# Mutating a minibinder against a phage tail tube protein

The binder covered a mixed surface on the major tail tube protein of a phage from Thiomicrorhabdus. Hydrophobic helix side chains lay at one end, strands with exposed backbone ran through the middle, and lysines stood at the other end. The binder, an 85-residue miniprotein, met this surface mainly with its first two helices and the loop between them.

Target sequence: MSENILKDFNVAVDGKGYAGMATELVLPKLDIVTEDIRAAGMDTSEAVDMGMEPMEAEITLSGYDVALLKLWGVNGGSVPLTARGGLQSEDGTVKAVAVNLQGKMVGLDMATWKPGELNPKKMKMKVKYYKLTIDGDEIIEIDVPNMVRKIGGVDQLAEIRAALGL

Starting binder sequence: MKKLFSKNMTPEQRIQYAGENAKAIIETGFERALETGNNKEDYKILLIKIKALKKFMKKNKKLFSKELIKLVDKLAKKIKKELEK

Co-folded model of the target and the binder:
């Protein structure tokens, strides 16, 4: 496969862009909890989808934005975060990548105040919705509350969700 | 569309598997919510899910052991207790 190098990225949080202030974004790790299941008596032990490990994201900021700081600790609702970038492959083509997150801002690290320094702040998001789109193709979509995990357009939880009437 | 889930399973086995898998997902979600904090909304959603699971199992009572039904009831009580704290 061709190599893809991220050239740059832009971040918007709650509809406001932070391209000049957001210096780093740690995207969620995507870990499925698995366990061997022998129910039904027809299968040997097999790793079975038991849900997701908690998803977290972290954004590093070089400045102070009042609107963004006010998002920390607010009960109710879900904060959208969108990251967009370009992936450059060996042949020089560039594919648009977009990551859409939704969740709650649950951590705020104001860093050490030192006059004349940038004092990078970190905000942590407890992520409940994740979508990865490359060149318009939705590769992964996860919605924990609604029991959705689509991989390449195929929802791995559809039958279980339907059984529950959800 | 055909599901990977359906290969070599009878309709009854699919119902049993769906119930057991739903319970496992809800239980894992509850355990992780306990561990991470900021979890009141998590408990609300989990209660909705386990209530739906109880209804599904009641409709299909012959296909689920009494023990499994009791485990689901216990899990529902635990989630409710945590939400009410």

Every structure and every verdict on binding here came from prediction, and none from measurement. Each trial made two mutations in the incumbent, the best design up to that point, and was compared with it.

## Trial 1: Arg32Asn and Leu53Phe

Arg32Asn with Leu53Phe gave a large predicted loss, and the variant could not be placed reliably on the target. In the incumbent, Arg32 on helix 1 formed a salt bridge with target Glu53, and Leu53 on helix 2 rested against target Leu164. Asparagine lacks arginine's reach and charge, while phenylalanine may have been too bulky.

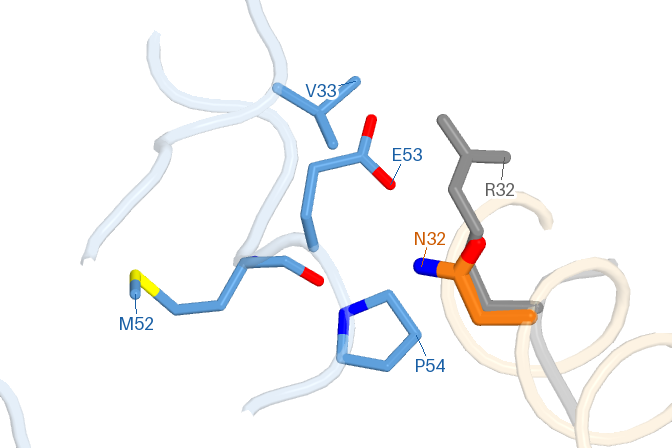
Arg32Asn, overlaid on the incumbent's pose near target Met52, Glu53 and Pro54, with the old side chain gray, the new one orange and target residues blue. The close-ups each come from a single predicted structure, whose polar contacts are dashed; a bond that most other predictions lack is treated as absent in the text.

## Trial 2: Tyr17Phe and Ala24Tyr

A predicted loss followed Tyr17Phe and Ala24Tyr, both on helix 1. Tyr17 had only grazed target Val48, whereas phenylalanine settled among target Ile37, Ala39, Met42, Glu46 and Val48. Tyr24 kept alanine's contact with target Met50 and added Val33. However, the binder shifted, and its Thr28 lost a hydrogen bond to the Met50 backbone, which may have offset the extra packing.

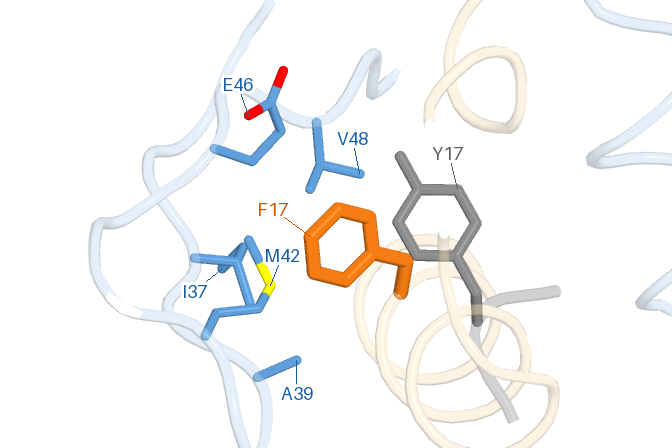
Tyr17Phe beside target Ile37, Ala39, Met42, Glu46 and Val48.

## Trial 3: Ala18Trp and Ile45Leu

Combining Ala18Trp and Ile45Leu brought a large predicted loss. On helix 1, Ala18 had scarcely reached target Ile160 and Ala163, while tryptophan pressed against both and Glu159. On helix 2, Leu45 retained isoleucine's contact with target Pro145. The pose moved and binder Arg32 lost its salt bridge, but the contacts alone did not explain so steep a drop.

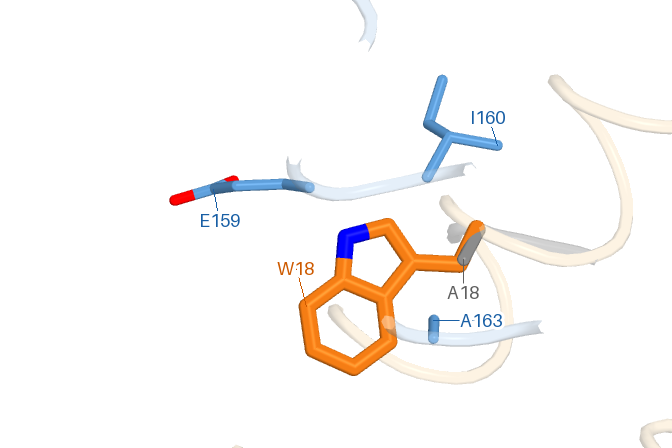
Ala18Trp beside target Glu159, Ile160 and Ala163.

## Trial 4: Ile25Phe and Ile45Val

With Ile25Phe and Ile45Val, the predicted loss was large and no dependable pose emerged. Ile25 had sat midway along helix 1, against target Met50 and Met147. A phenyl ring might have crowded that spot, or the shorter valine might have weakened the contact with target Pro145.

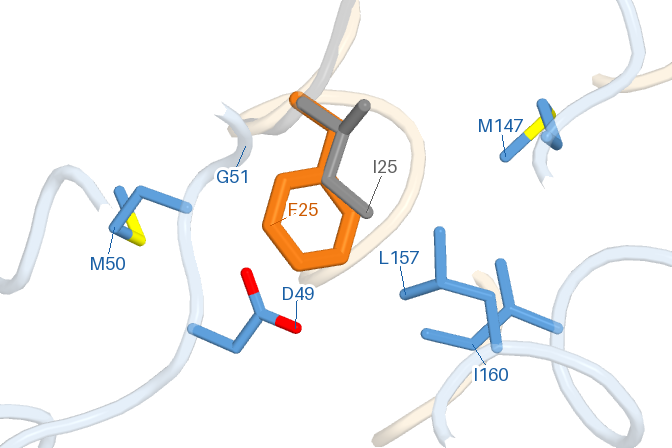
Ile25Phe, overlaid on the incumbent's pose near target Met50, Met147 and Ile160.

## Trial 5: Glu20Gly and Lys49Val

Glu20Gly and Lys49Val produced a large predicted loss, leaving the binder's placement uncertain. Lys49 on helix 2 had hydrogen-bonded to the backbone of target Val144 and Pro145, which valine's side chain cannot do. Glu20 had no lasting target contact, but glycine could have destabilized helix 1.

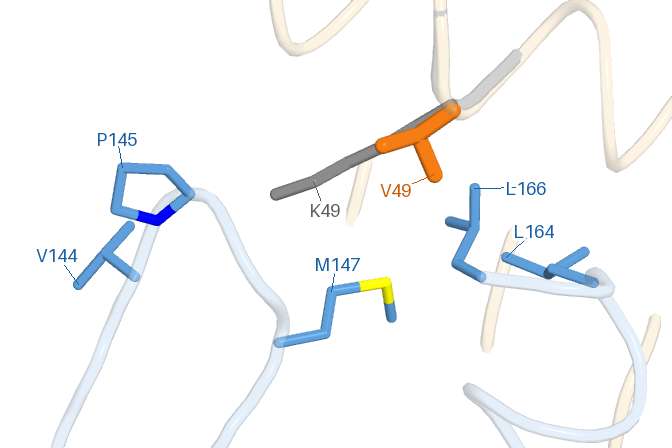
Lys49Val, overlaid on the incumbent's pose near target Val144, Pro145 and Met147.

## Trial 6: Phe5Gln and Asn38Ser

The loop mutations Phe5Gln and Asn38Ser led to a predicted loss. Glutamine gave up phenylalanine's hydrophobic contact with target Ile160. Asn38 had touched target Val106 and hydrogen-bonded through its backbone to Lys126, which serine merely brushed. As the pose shifted, binder Gly37 also lost its bond to that lysine, so both loops appeared to loosen.

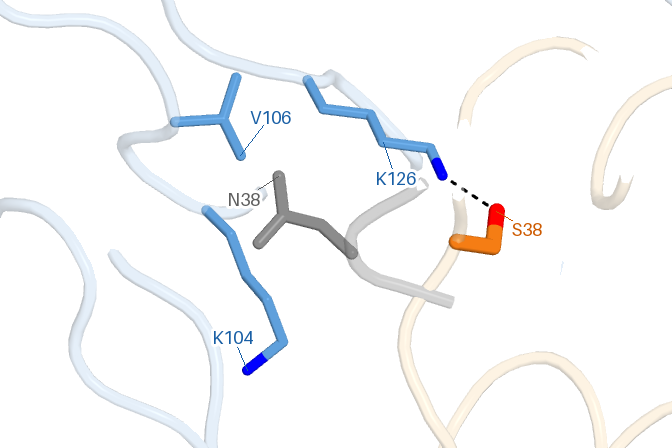
Asn38Ser beside target Lys104, Val106 and Lys126.

## Trial 7: Ala18Leu and Gly29Ala

Ala18Leu and Gly29Ala yielded a predicted gain and entered the incumbent. Leu18 lay against target Glu159 and Ile160, plausibly filling space that alanine left open without tryptophan's bulk. Ala29 lightly touched target Val144, where glycine had no steady contact, and may have stiffened helix 1.

The pose shifted, and binder Arg32 exchanged its salt bridge for a hydrogen bond to the target Met52 backbone. The same exchange had occurred in trial 3, so it was unlikely to have decided either outcome.

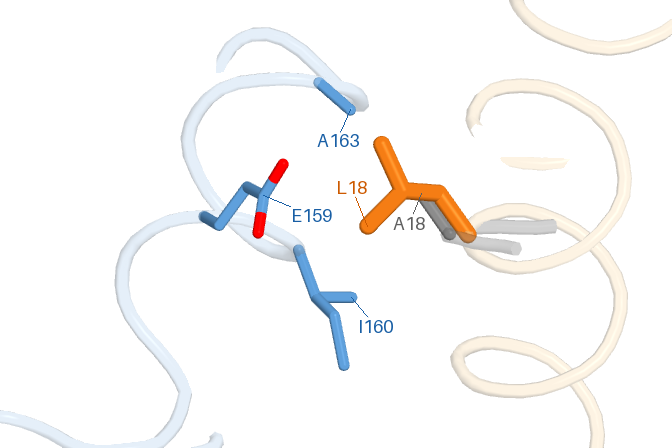
Ala18Leu beside target Glu159, Ile160 and Ala163.

## Trial 8: Asn21His and Asn38His

Introducing Asn21His and Asn38His resulted in a predicted loss. On helix 1, His21 preserved asparagine's hydrogen bond to the target Asp49 backbone and added contact with Val48. In the incumbent's new pose, Asn38 had hydrogen-bonded to target Asn75, whereas His38 formed a backbone bond with Gly76. These exchanges offered no clear reason for the decline.

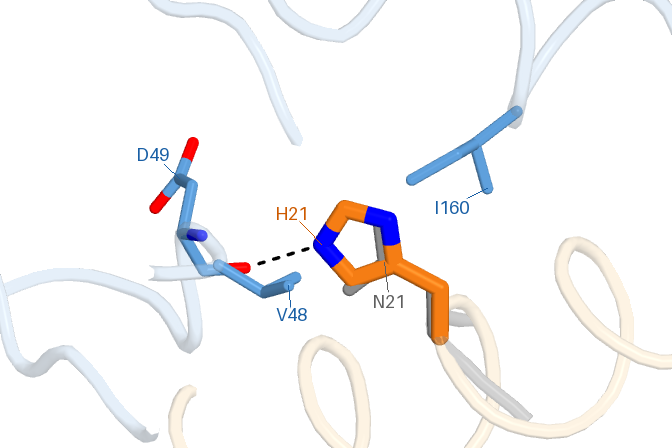
Asn21His beside target Val48, Asp49 and Ile160.

## Trial 9: Arg14Tyr and Arg32Phe

The predicted loss from Arg14Tyr and Arg32Phe, both on helix 1, was large. Tyr14 touched target Ile160 and Ala163 but forfeited arginine's salt bridge to Glu159. Phe32 spread across target Met52, Glu53, Pro54 and Val144 without arginine's hydrogen bond. The binder moved, pulling its Leu18 off target Glu159 and Ile160. Aromatic packing seemed a poor substitute for these polar links.

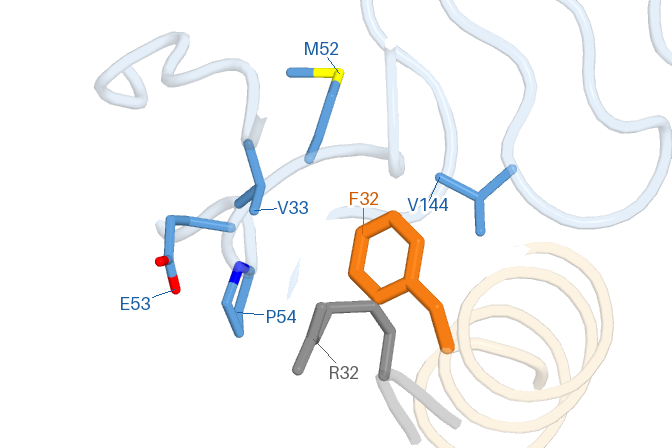
Arg32Phe beside target Met52, Glu53, Pro54 and Val144.

## Trial 10: Ala22Leu and Phe56Leu

Ala22Leu plus Phe56Leu caused a large predicted loss, with no trustworthy placement. Ala22 on helix 1 had just reached target Ile160 and Leu164, and Phe56 on helix 2 had covered target Ala163 and Leu164. Moving bulk from one helix to the other may have spoiled their joint fit around this hydrophobic patch.

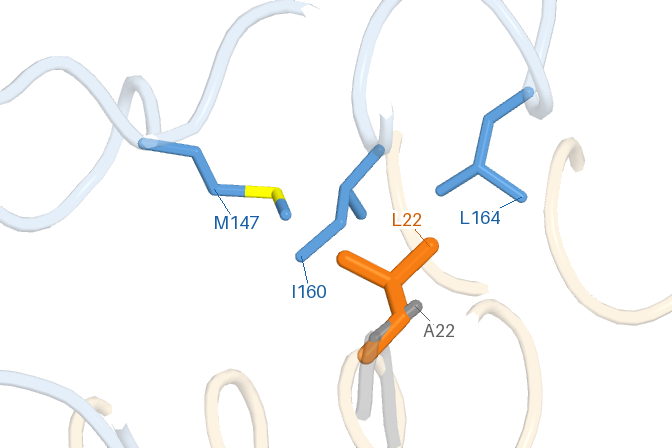
Ala22Leu, overlaid on the incumbent's pose near target Met147, Ile160 and Leu164.

## Trial 11: Phe5His and Arg32Tyr

Phe5His and Arg32Tyr came out as a large predicted loss. His5 hydrogen-bonded to target Glu46 but lost phenylalanine's contact with Ile37. Tyr32 bonded to the backbone of target Glu53 and Met55 in place of Met52. Elsewhere, binder Thr28, Asn38 and Ile45 lost contacts, perhaps at a greater cost than the new bonds repaid.

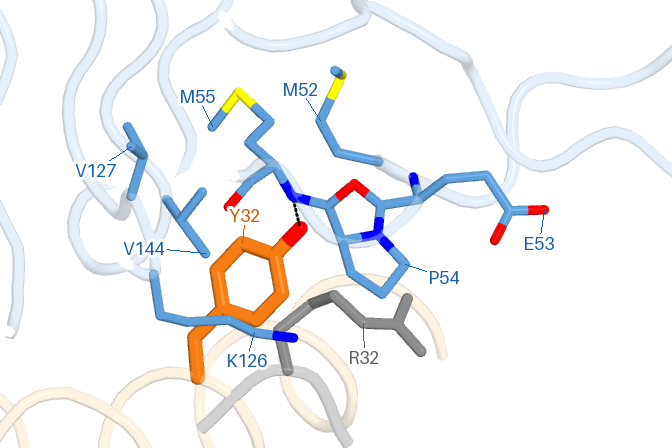
Arg32Tyr beside target Met52, Glu53, Pro54 and Met55.

## Trial 12: Thr28Arg and Arg32Leu

Pairing Thr28Arg with Arg32Leu gave a predicted loss. On helix 1, Arg28 kept threonine's hydrogen bond to the target Met50 backbone and reached Val33. Leu32 met target Lys128 and Val144 but could not replace arginine's bond to Met52. The pose shifted and binder Asn21 released the target Asp49 backbone, probably weakening the hold on this strand.

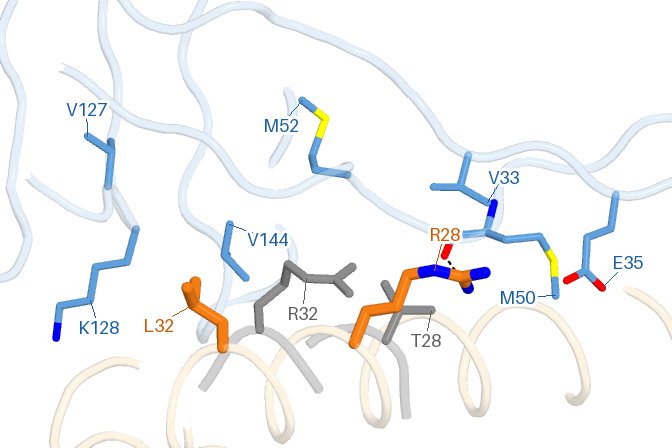
Thr28Arg and Arg32Leu beside target Val33, Met50, Met52, Lys128 and Val144.

## Trial 13: Leu4Phe and Ile25His

Leu4Phe and Ile25His delivered a predicted gain, and the incumbent took on both. His25 kept isoleucine's contacts with target Met50 and Met147, reached Leu157, and hydrogen-bonded to the Asp49 backbone. A ring that can both pack and bond plausibly suited this partly polar site. Loop position 4 had no steady target contact before or after, making histidine the likelier contributor, though it was not tested alone.

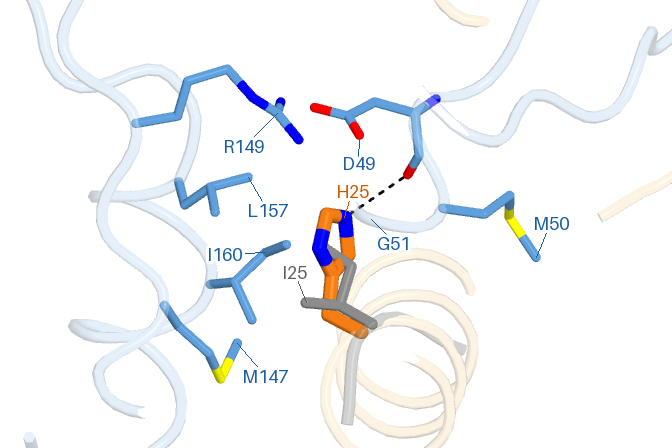
Ile25His beside target Asp49, Met50, Met147 and Leu157.

## Trial 14: Thr36Met and Lys49Asn

Thr36Met together with Lys49Asn registered a predicted gain and was carried forward. At the end of helix 1, Thr36 had touched target Lys126 and made a backbone bond to Lys104. Methionine lost that bond but stretched along Lys104, Lys126, Val127 and Lys128, whose lysine stems offer hydrophobic surface.

Lys49 had by then only leaned on target Asn146, Met147 and Leu166. Asparagine kept the latter two and hydrogen-bonded to the Pro145 backbone, possibly also sparing a charge near hydrophobic residues.

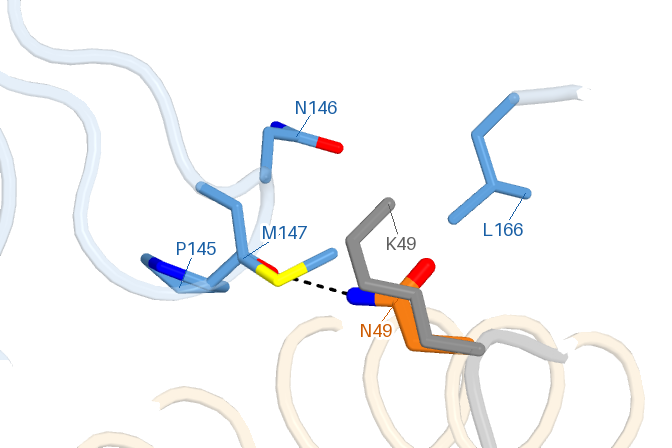
Lys49Asn beside target Pro145, Asn146, Met147 and Leu166.

## Trial 15: Ile45Leu and Leu53Asp

A large predicted loss accompanied Ile45Leu and Leu53Asp, and the pose became unreliable. Ile45 had fitted against target Pro145 and Asn146, and leucine would alter that shape. Aspartate would set a charge against target Leu164 where Leu53 had been, a likely penalty.

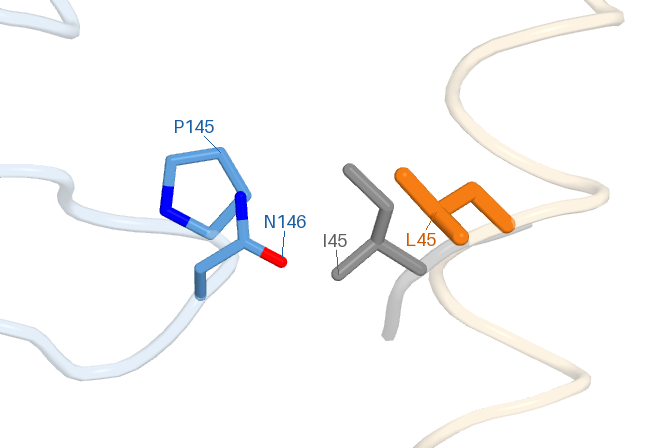
Ile45Leu, overlaid on the incumbent's pose near target Pro145 and Asn146.

## Trial 16: His25Leu and Asn38Asp

His25Leu and Asn38Asp incurred a large predicted loss, without a credible pose. Leucine could not supply histidine's hydrogen bond to the target Asp49 backbone. Aspartate added a charge where Asn38 had nestled against target Asn75 and Gly76. Either change could have been responsible.

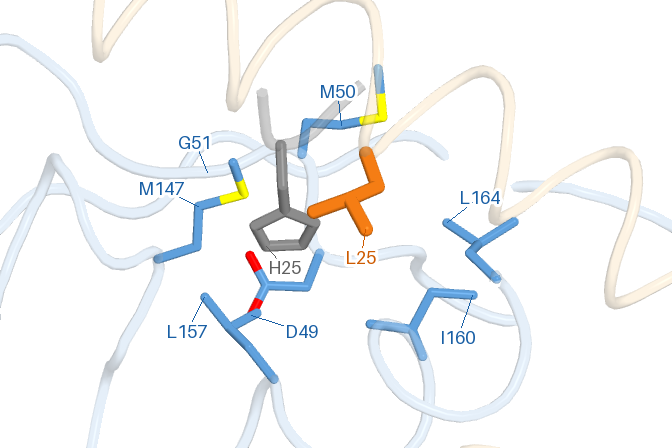
His25Leu beside target Asp49, Met50, Leu157 and Ile160.

## Trial 17: Ala22Phe and Met36Glu

For Ala22Phe with Met36Glu, the outcome was a large predicted loss. Phe22 extended alanine's contact with target Leu164 to Met147, Ile160 and Leu166, but binder His25 and Asn49 lost contacts there, suggesting crowding. Glu36 held only target Lys104, through packing and a backbone bond. It formed no salt bridge despite the nearby lysines.

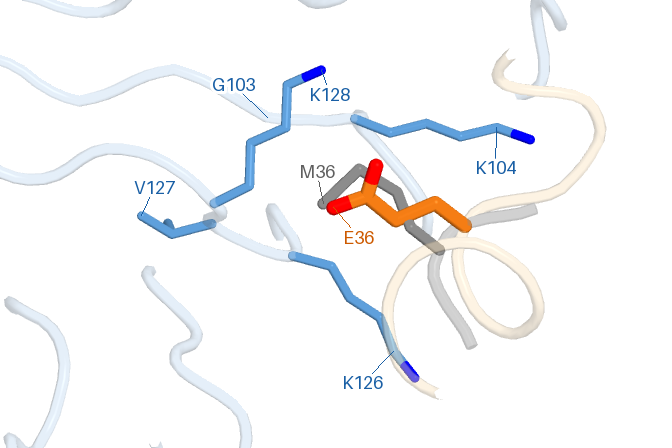
Met36Glu beside target Lys104, Lys126, Val127 and Lys128.

## Trial 18: Glu35Asp and Leu53Glu

Glu35Asp and Leu53Glu showed a large predicted loss, and the binder could not be positioned with confidence. Glu35 on helix 1 had only skimmed target Pro54 and Lys126. The likelier cause was replacing Leu53 with a charged side chain facing target Leu164.

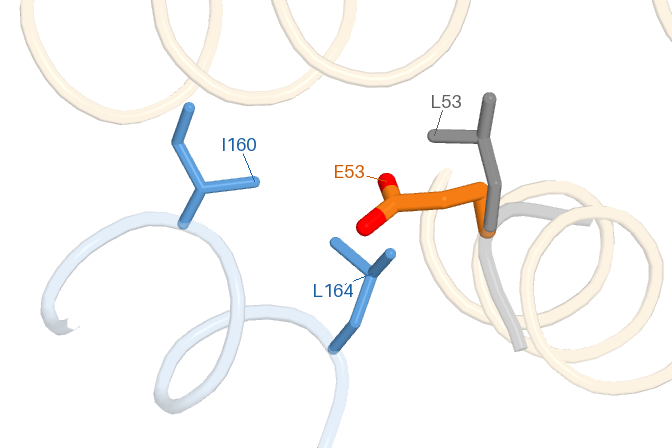
Leu53Glu, overlaid on the incumbent's pose near target Ile160 and Leu164.

## The resulting design

The best design came from trial 14 and carried Leu4Phe, Ala18Leu, Ile25His, Gly29Ala, Thr36Met and Lys49Asn. It showed a large predicted gain over the start, with a confidently modelled interface.

Final binder sequence: MKKFFSKNMTPEQRIQYLGENAKAHIETAFERALEMGNNKEDYKILLINIKALKKFMKKNKKLFSKELIKLVDKLAKKIKKELEK

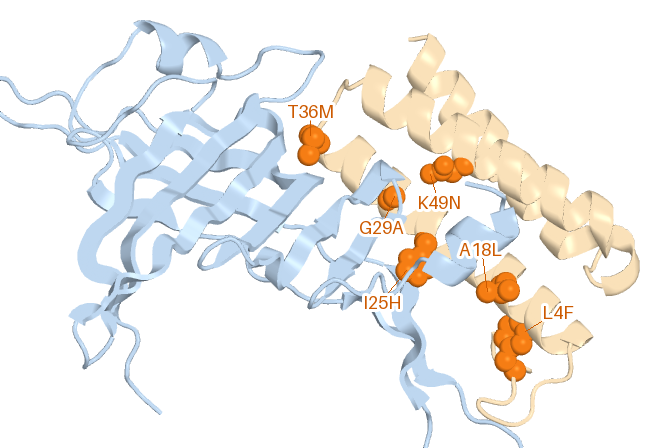
The whole final complex, with the target pale blue, the binder pale orange and side chains that differ from the start as orange spheres.

## What this target wants from a binder

Because mutations came in pairs, each single-position preference remains an inference.

Around target Ile160, Ala163 and Leu164, the predictions favored fitted hydrophobic side chains: binder Leu18, a small Ala22, Leu53 and Phe56. Nearby, binder Ile45 covered target Pro145, and Ala29 met Val144.

Along the target backbone, they favored polar side chains: binder Asn21 and His25 for Asp49, Thr28 for Met50, and Asn49 for Pro145.

At the edges, they favored binder Met36 along the target's lysine stems, Asn38 beside target Asn75, and Phe5 in the opening loop. Binder Arg14 and Asp42 kept salt bridges to target Glu159 and Lys128. Every variant that replaced binder Arg32 fared worse, although its own salt bridge did not persist.

The predictions argued against tryptophan at binder position 18, extra bulk at 22, charge or an aromatic ring at 53, and swapping Ile45 for similar residues. They also disfavored giving up hydrogen bonding at binder positions 25 and 49, or adding local contacts at the expense of those already holding the interface.